User: The target is the ribonuclease P protein component from Phytoplasma.

Target sequence: MKKKFIIKKDIDISNILKLKKSIGNPFFVLYYSKNKNQTHFKFALSIGKKYGKAYERNLIKRRLRMIIHEFHILIDFKISFVLVIKPKAKNLTFQQIKEDFFILLKKSNLII

Starting nanobody, numbered sequentially: EVQLVESGGGLVQAGGSLRLSCVASGITISKRYMAWYRQPPGNERDWVATIYKGKTGSADSVKGRFTVSRDNAKNTLYLQMNSLEPEDTATYYCWDLQSNIWGQGTLVTVSS

Modelled complex:
């Protein structure tokens, strides 16, 4: 996944979270906003230490970046989102993570 | 009941081309998110290419060589594979996201 799609500044992440436009389930919470001046979507992944050990947190983040790359054509280019990863997500297989993330995208009206 | 049936696999020399077909029944494939995956021998299933409405995307490893398309009149999804490499050897699967139905797969073997 190219670095241009990643939200780099903490203030930008914080601004998205403050908008309170979110949808969640037992595994993830998806926060999002629209920016008319964007030429491509942006995202950040957020995960706490309660999830597990560093290698476990890195594994789920790597898997989610692969999934976001796969689904990139579905995502409105004006969208910036933060995906919060909850501890229960550790029990999901790669395919289950993919299916659950797609459902979240669909429910949040981020799919074009 | 949804069925996806892949065909067009076979043995081909490196540098060659193949076109895979996935015929759908029980759904109308137009405007749906559908994808090709492949499973190399002894490995997990990997994403190859995706089509959604008028947009397509592909994995970096096949970008520029593989093209996904569909013929709505024939209710058929295609994968055109050019410049094949031995690393492309795998069973190729068609997938419909909405129904979460997979085809049976078609084996592609690329010899050096």
């Amino acid at each position: 996944m190219k670095k241009k799609f990643i939200i780099k500044k903490d203030i930008d992440i914080s601004n998205i979270l403050k908008l309170k436009k979110s949808i969640g389930n037992p595994f993830f919470v998806l926060y999002y906003s629209k920016n008319k001046n964007q030429t491509h979507f942006k995202f950040a992944l957020s995960i706490g230490k309660k999830y597990g050990k560093a290698y476990e947190r890195n594994l789920i983040k790597r898997r989610l970046r692969m999934i976001i790359h796969e689904f990139h054509i579905l995502i409105d280019f004006k969208i910036s989102f933060v995906l919060v990863i909850k501890p229960k997500a550790k029990n999901l297989t790669f395919q289950q993570i993919k299916e659950d993330f797609f459902i979240l995208l669909k429910k949040s009206n981020l799919i074009i | 009941e949804v069925q996806l049936v892949e065909s067009g696999g076979g043995l081909v020399q490196a540098g060659g081309s193949l076109r895979l077909s996935c015929v759908a029944s029980g759904i109308t494939i137009s405007k749906r998110y559908m994808a090709w995956y492949r499973q190399p021998p002894g490995n997990e299933r990997d994403w190859v290419a995706t089509i959604y409405k008028g947009k397509t995307g592909s994995a970096d490893s096949v970008k520029g060589r593989f093209t996904v398309s569909r013929d709505n009149a024939k209710n058929t999804l295609y994968l055109q594979m050019n410049s094949l490499e031995p690393e492309d050897t795998a069973t190729y699967y068609c997938w419909d996201l909405q129904s979460n139905i997979w085809g049976q797969g078609t084996l592609v073997t690329v010899s050096s």

All structures and binding outcomes here are computed predictions, not experimental measurements.

How should a design with Y33F and N100R in the binder rank against the start?

Expert: Above it in predicted binding. In CDR1, Y33 packs against target F71 and L74 and hydrogen-bonds to the backbone of E70. Phenylalanine gives up that bond but extends the packing to target I73. In CDR3, N100 only grazes target Q95, whereas the longer, positive R100 lies against target E99 and forms a salt bridge. Either substitution could supply the gain, and both enter the current lead.

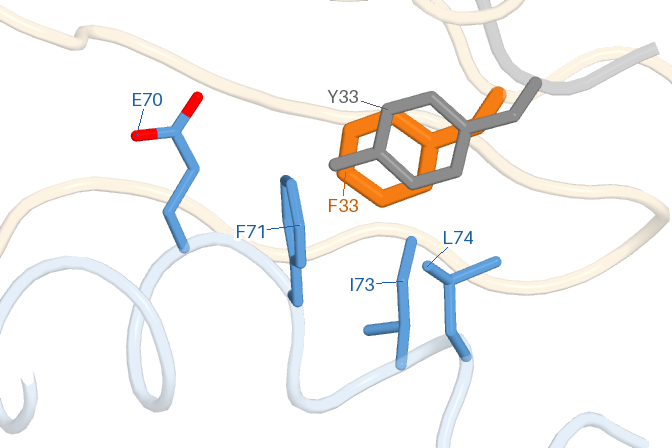
Y33F beside target E70, F71, I73 and L74, with the old side chain gray, the new one orange and target residues blue. Dashes in these pictures mark polar contacts in a single prediction; the text goes by what most predictions agree on, which may be fewer bonds.

User: What is the expected outcome of T50V with T56I?

Expert: Binding is likely much impaired, so the current lead stays. Both CDR2 threonines lightly touch target I73, and T50 also brushes E70. The substitutions replace their hydroxyls with hydrocarbon, but the design has no reliable pose to show why that matters.

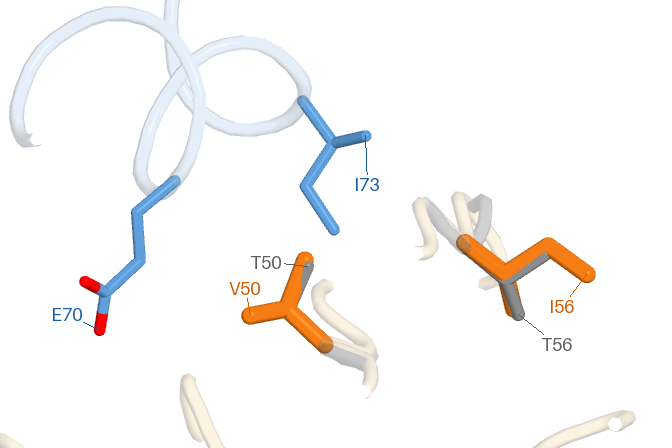
T50V and T56I laid onto the earlier design's pose, near target E70 and I73.

User: What does F33L do to binding?

Expert: It greatly impairs predicted binding and is dropped. Binder F33 rests on target F71, I73 and L74, while the leucine design cannot be placed confidently. Leucine is also hydrophobic, so this patch probably favors the size or flat shape of the ring.

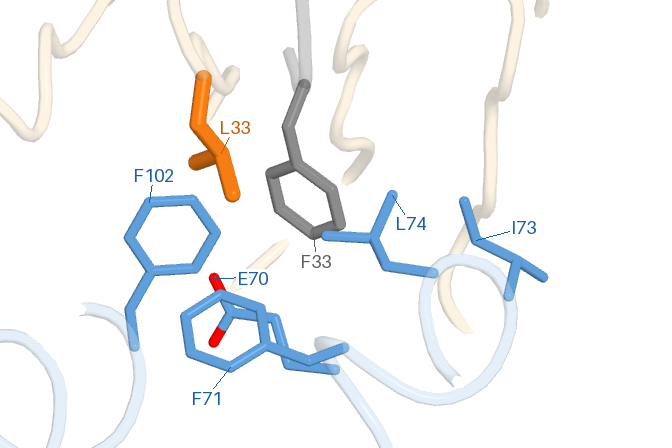
F33L with target E70, F71, I73, L74 and F102.

User: Do I51V and G57I change the binder's hold on the target?

Expert: Yes, the predicted hold is reduced, and neither is kept. In CDR2, I51 grazes target I73, and G57 grazes H72 and I73. Isoleucine may crowd the glycine's site or restrict its backbone, but the new pose is uncertain and the substitutions cannot be separated.

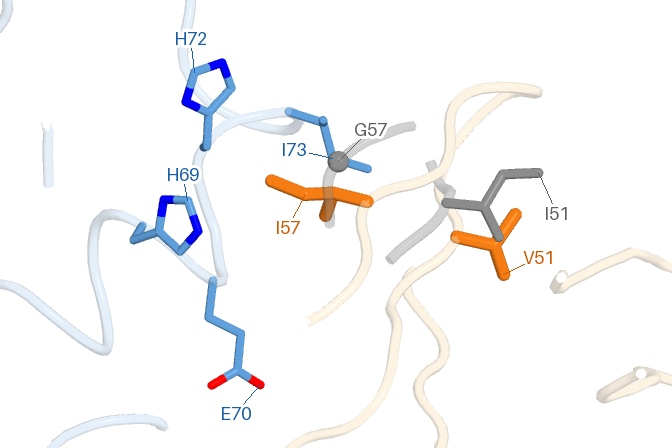
G57I and I51V with target H69, E70, H72 and I73.

User: Where does S58T rank against the current lead?

Expert: About level in predicted binding. Serine and threonine at this CDR2 position both just brush target H69, so the added methyl seems to find nothing useful to do. S58 stays.

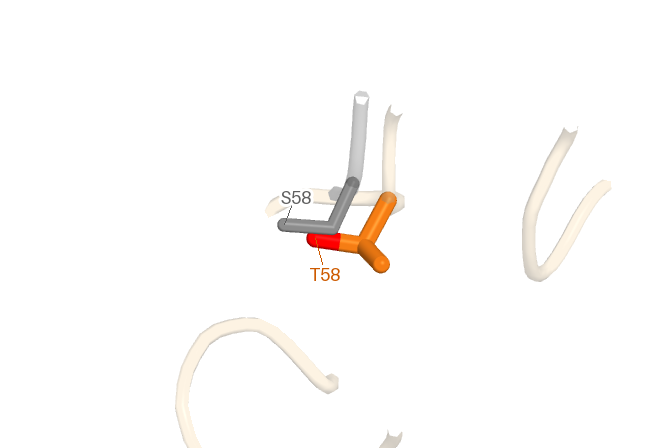
S58T, with no target residue close enough to draw.

User: What outcome is expected from T50S with Y52I?

Expert: Binding is likely comparable, and the current lead is unchanged. S50 keeps threonine's light contact with target E70 and I73. Y52, also in CDR2, packs against target I73, L74, I111 and I112 and hydrogen-bonds to the I112 backbone, while isoleucine retains only the I73 packing. The contacts do not explain why this loss costs so little.

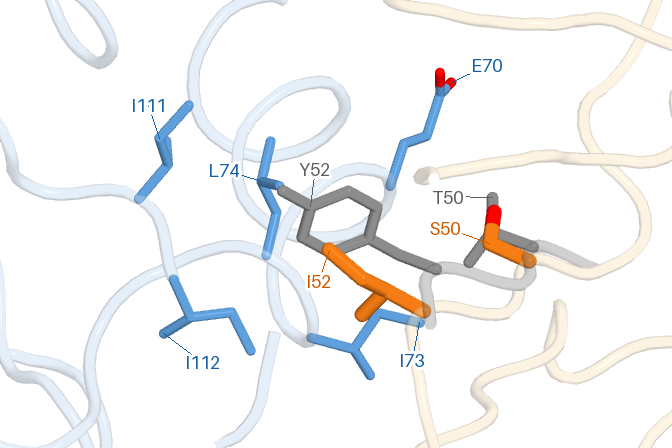
Y52I and T50S with target E70, I73, L74, I111 and I112.

User: Explain what T50I with Y52N does to binding.

Expert: The pair severely impairs modelled binding and is discarded. No dependable pose emerges. Small, polar asparagine may be a poor match for the hydrophobic target residues that binder Y52 covers, and isoleucine may be too bulky where T50 skims target E70 and I73.

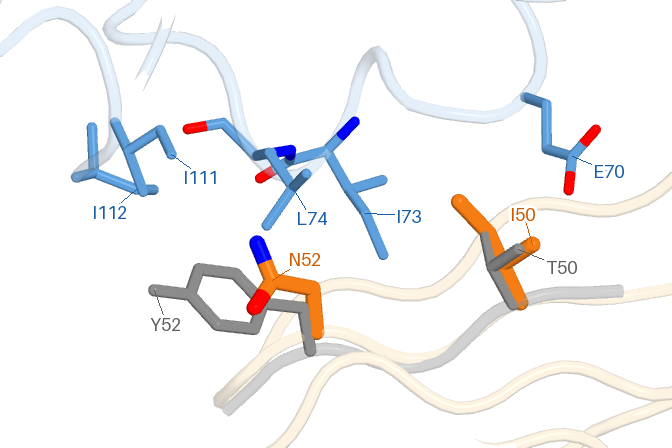
Y52N and T50I laid onto the earlier design's pose, near target E70, I73, L74, I111 and I112.

User: Do K55R and Q98F alter how well the binder holds on?

Expert: Yes, the predicted hold becomes firmer, and both join the current lead. In CDR2, K55 lies against target I73 and I112. Arginine keeps the I73 packing and hydrogen-bonds to that residue's backbone, a role that suits its guanidinium group. In CDR3, Q98 has no lasting contact, while F98 just reaches target K106. The new bond is a plausible contributor, though its effect is not isolated.

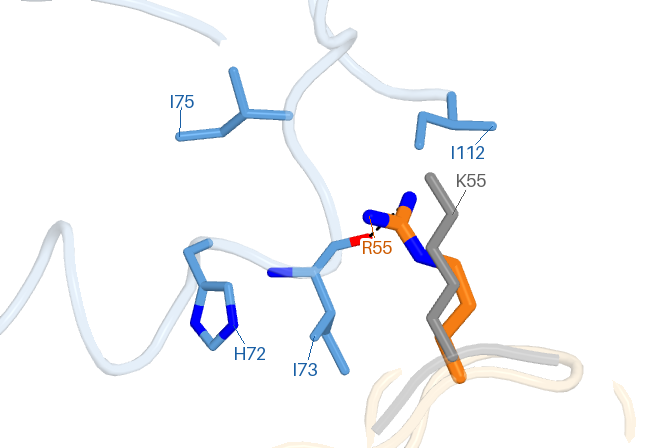
K55R with target H72, I73, I75 and I112.

User: How should Y52F with R55F be ranked?

Expert: Far below the current lead in predicted binding, so it is set aside. Binder Y52 and R55 hydrogen-bond to the target backbone at I112 and I73 respectively, and phenylalanine side chains can make neither bond. That may contribute, but there is no trustworthy pose to confirm it, and the earlier Y52I design loses the I112 bond without an overall penalty.

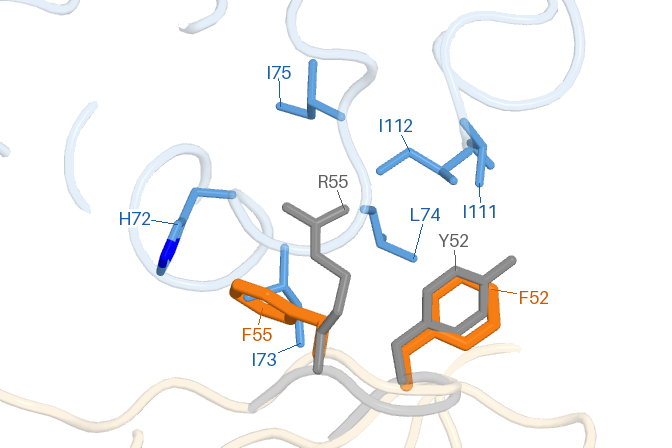
R55F and Y52F laid onto the earlier design's pose, near target H72, I73, L74, I75, I111 and I112.

User: Report the expected outcome of S99K.

Expert: Binding is likely impaired, and the current lead stands. Neither serine nor lysine at this CDR3 position keeps contact with the target. Elsewhere, binder F33 loses its packing against target I73, and binder Y52 and K53 lose their hydrogen bonds to the target's I112 backbone. The effect therefore seems indirect.

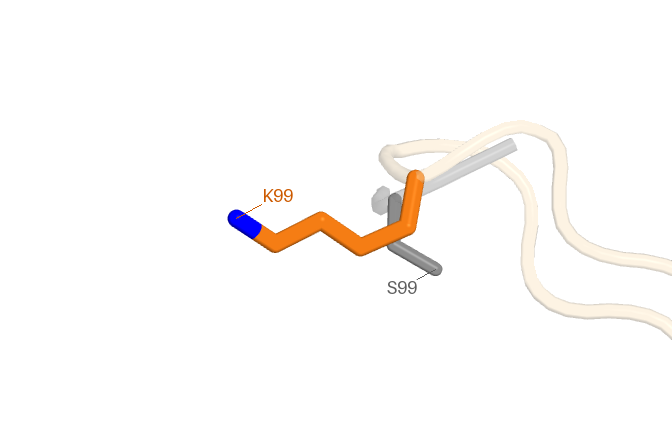
S99K with the old binder laid onto the new pose and no target residue close enough to draw.

User: What does L97Y do to binding?

Expert: It greatly enhances predicted binding and gives a new current lead. In CDR3, L97 packs against target F71 and F102. Tyrosine preserves this packing and adds a hydrogen bond to target E70, suggesting that a ring with a polar tip suits an aromatic patch bordered by an acid.

Elsewhere, binder F33 gains packing against target F102, R55 bonds to the backbone of target I75, and the S58 backbone bonds to target H69. Binder R100 stops packing against target E99.

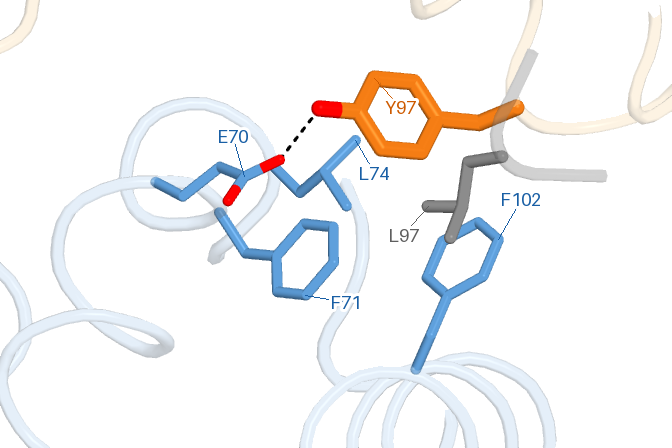
L97Y with target E70, F71, L74 and F102.

User: Does S58Y change the hold?

Expert: No, the predicted hold is about the same, and S58 is retained. The hydrogen bond to target H69 comes from the binder's backbone and survives the substitution, which may be why a much larger side chain makes little difference.

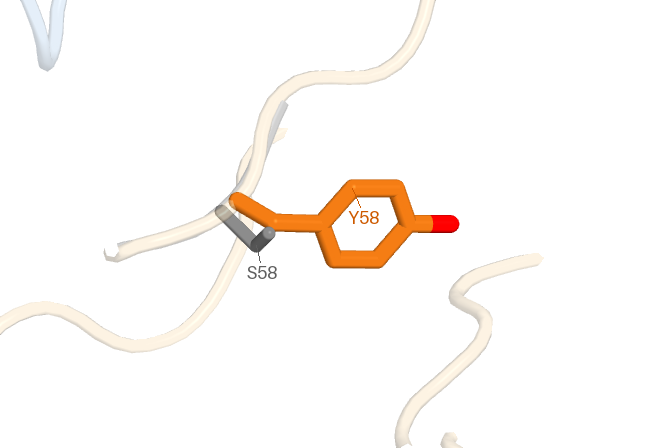
S58Y, with no target residue near enough to show.

User: Where does T50G with S99K rank?

Expert: Above the current lead in predicted binding, so both are carried forward. By now binder T50 hydrogen-bonds to the backbone of target E70. Glycine gives that up and only grazes target I73, while position 99 still has no stable contact. These contacts do not explain the gain. Glycine might leave its neighbors room to settle, but it cannot take sole credit, since the unfavorable result for S99K alone comes from a binder without Y97.

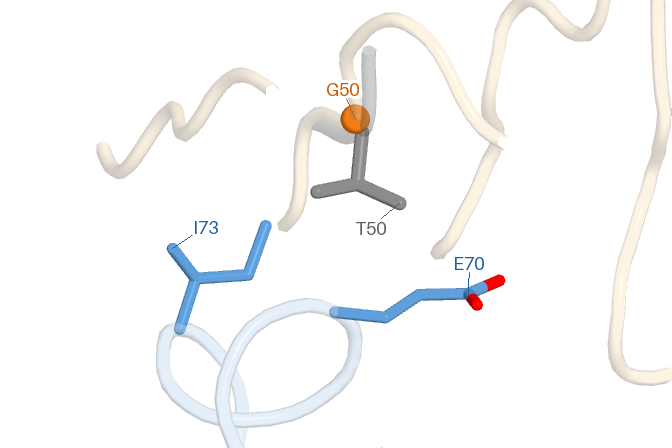
T50G with target E70 and I73.

User: What is expected from F33I with S58G?

Expert: Binding is likely much impaired, and the pair is rejected. Binder F33 spans target F71, I73, L74 and F102, whereas isoleucine reaches only L74 and F102. Binder F98 also loses its packing against target F102. G58 preserves the backbone bond to target H69, so the missing ring is the likelier cause.

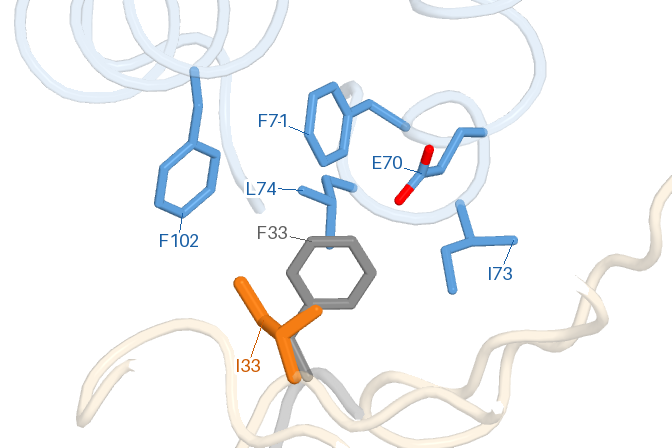
F33I with target E70, F71, I73, L74 and F102.

User: Explain the effect of F33V with K53M.

Expert: It sharply impairs computed binding, and the current lead remains. Of the patch under binder F33, the short valine reaches only target L74. In CDR2, methionine lacks the amino group with which K53 can bond to the target's I112 backbone, and it finds no lasting contact. Binder F98 also loses packing against target K106. Any of these losses could contribute.

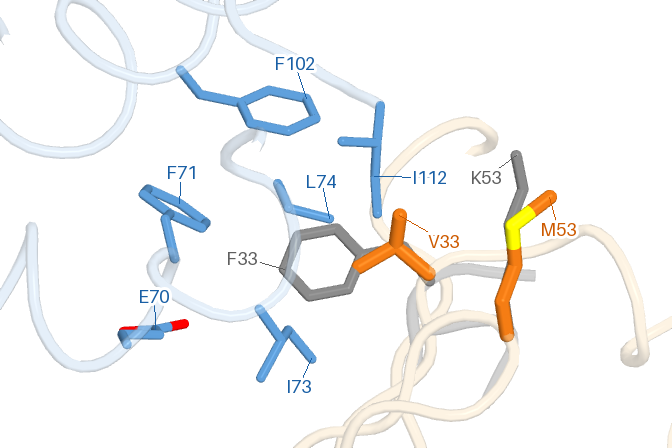
F33V and K53M with target E70, F71, I73, L74, F102 and I112.

User: Do R55Y and S58L affect the hold?

Expert: Yes, the predicted hold weakens, so neither is adopted. Binder R55 hydrogen-bonds to the target backbone at I73 and I75 and lies against I73, F77 and I112. Tyrosine keeps only the I73 and I112 packing. L58 maintains the backbone bond to target H69, which points to the loss of arginine as the probable cause.

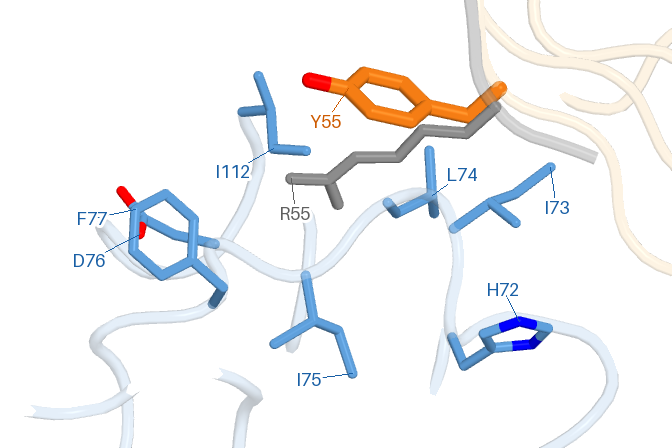
R55Y with target H72, I73, L74, I75, D76, F77 and I112.

User: How does F33L with R100T rank?

Expert: Far below the current lead in predicted binding, and it is not kept. Leucine touches the same target residues as the ring, F71, I73, L74 and F102, while T100 loses the salt bridge to target E99 and makes no stable contact. The lost charge may matter, but F33L alone is already very damaging in an earlier design. Having the same neighbors need not mean fitting them equally well.

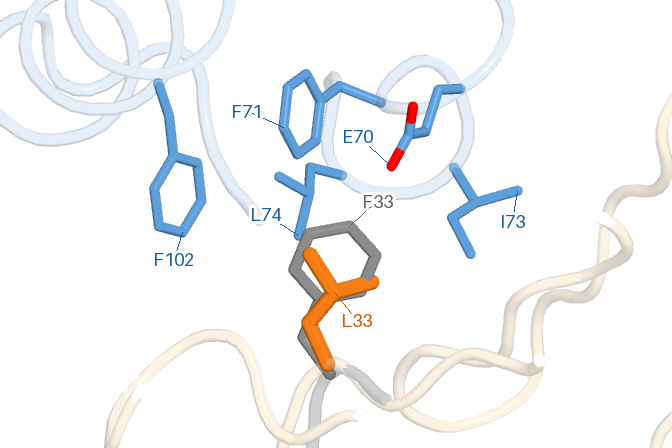
F33L among target E70, F71, I73, L74 and F102.

User: What is the expected outcome of F33D with Y52H?

Expert: Binding is likely severely impaired, leaving the current lead in place. Aspartate brings a negative charge to where binder F33 meets hydrophobic target residues, close to the target's acidic E70. Histidine offers a smaller, more polar ring where Y52 covers target I73, L74, I111 and I112. Both explanations are inferences, as the design has no reliable pose.

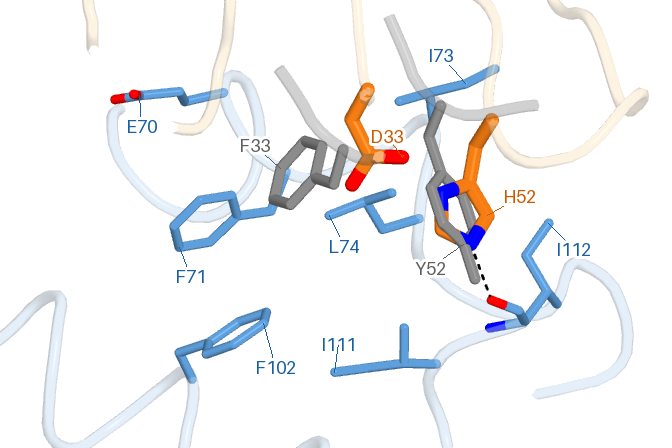
Y52H and F33D with target E70, F71, I73, L74, F102, I111 and I112.

User: Which design is best overall, and what does this target want from a binder?

Expert: The best carries Y33F, T50G, K55R, L97Y, Q98F, S99K and N100R. Its predicted binding is far better than the start's, and its interface is modelled with confidence.

Final sequence: EVQLVESGGGLVQAGGSLRLSCVASGITISKRFMAWYRQPPGNERDWVAGIYKGRTGSADSVKGRFTVSRDNAKNTLYLQMNSLEPEDTATYYCWDYFKRIWGQGTLVTVSS

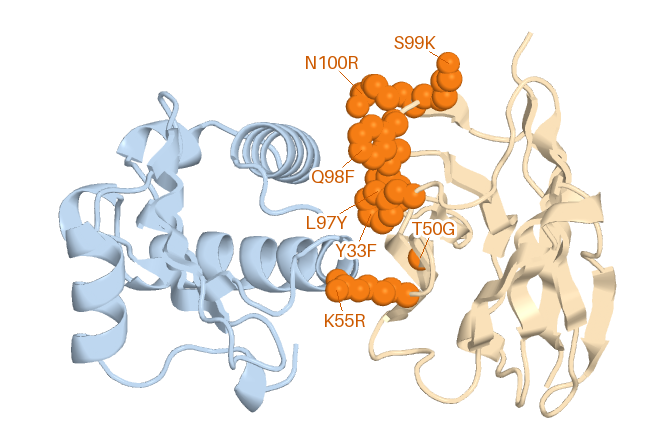
The final complex, with the target pale blue, the binder pale orange and side chains that differ from the start as orange spheres.

The predictions favor aromatic rings over the target's hydrophobic helical surface at F71, I73, L74 and F102. Binder position 33 prefers phenylalanine, and every design with an aliphatic or acidic residue there fares far worse. Tyrosine at 97 gives the clearest individual gain, combining packing with a hydrogen bond to target E70. Binder F98 extends the packing over target F102 and K106.

Around this core, the predictions favor hydrogen-bond donors that reach the target backbone: binder R55 for target I73 and I75, and binder Y52 and K53 for target I112. Isoleucine at 52 is tolerated alongside T50S. A positive binder R100 complements target E99. In the framework, Y37 bonds to target E70 and K98, and W47 rests on target H69 and E70, though neither is varied.

Binder position 58 accepts threonine or tyrosine without benefit, and position 50 appears to suit a small residue. Judging from paired substitutions only, the predictions disfavor valine or isoleucine at 50, asparagine or histidine at 52, and an aromatic ring in place of R55.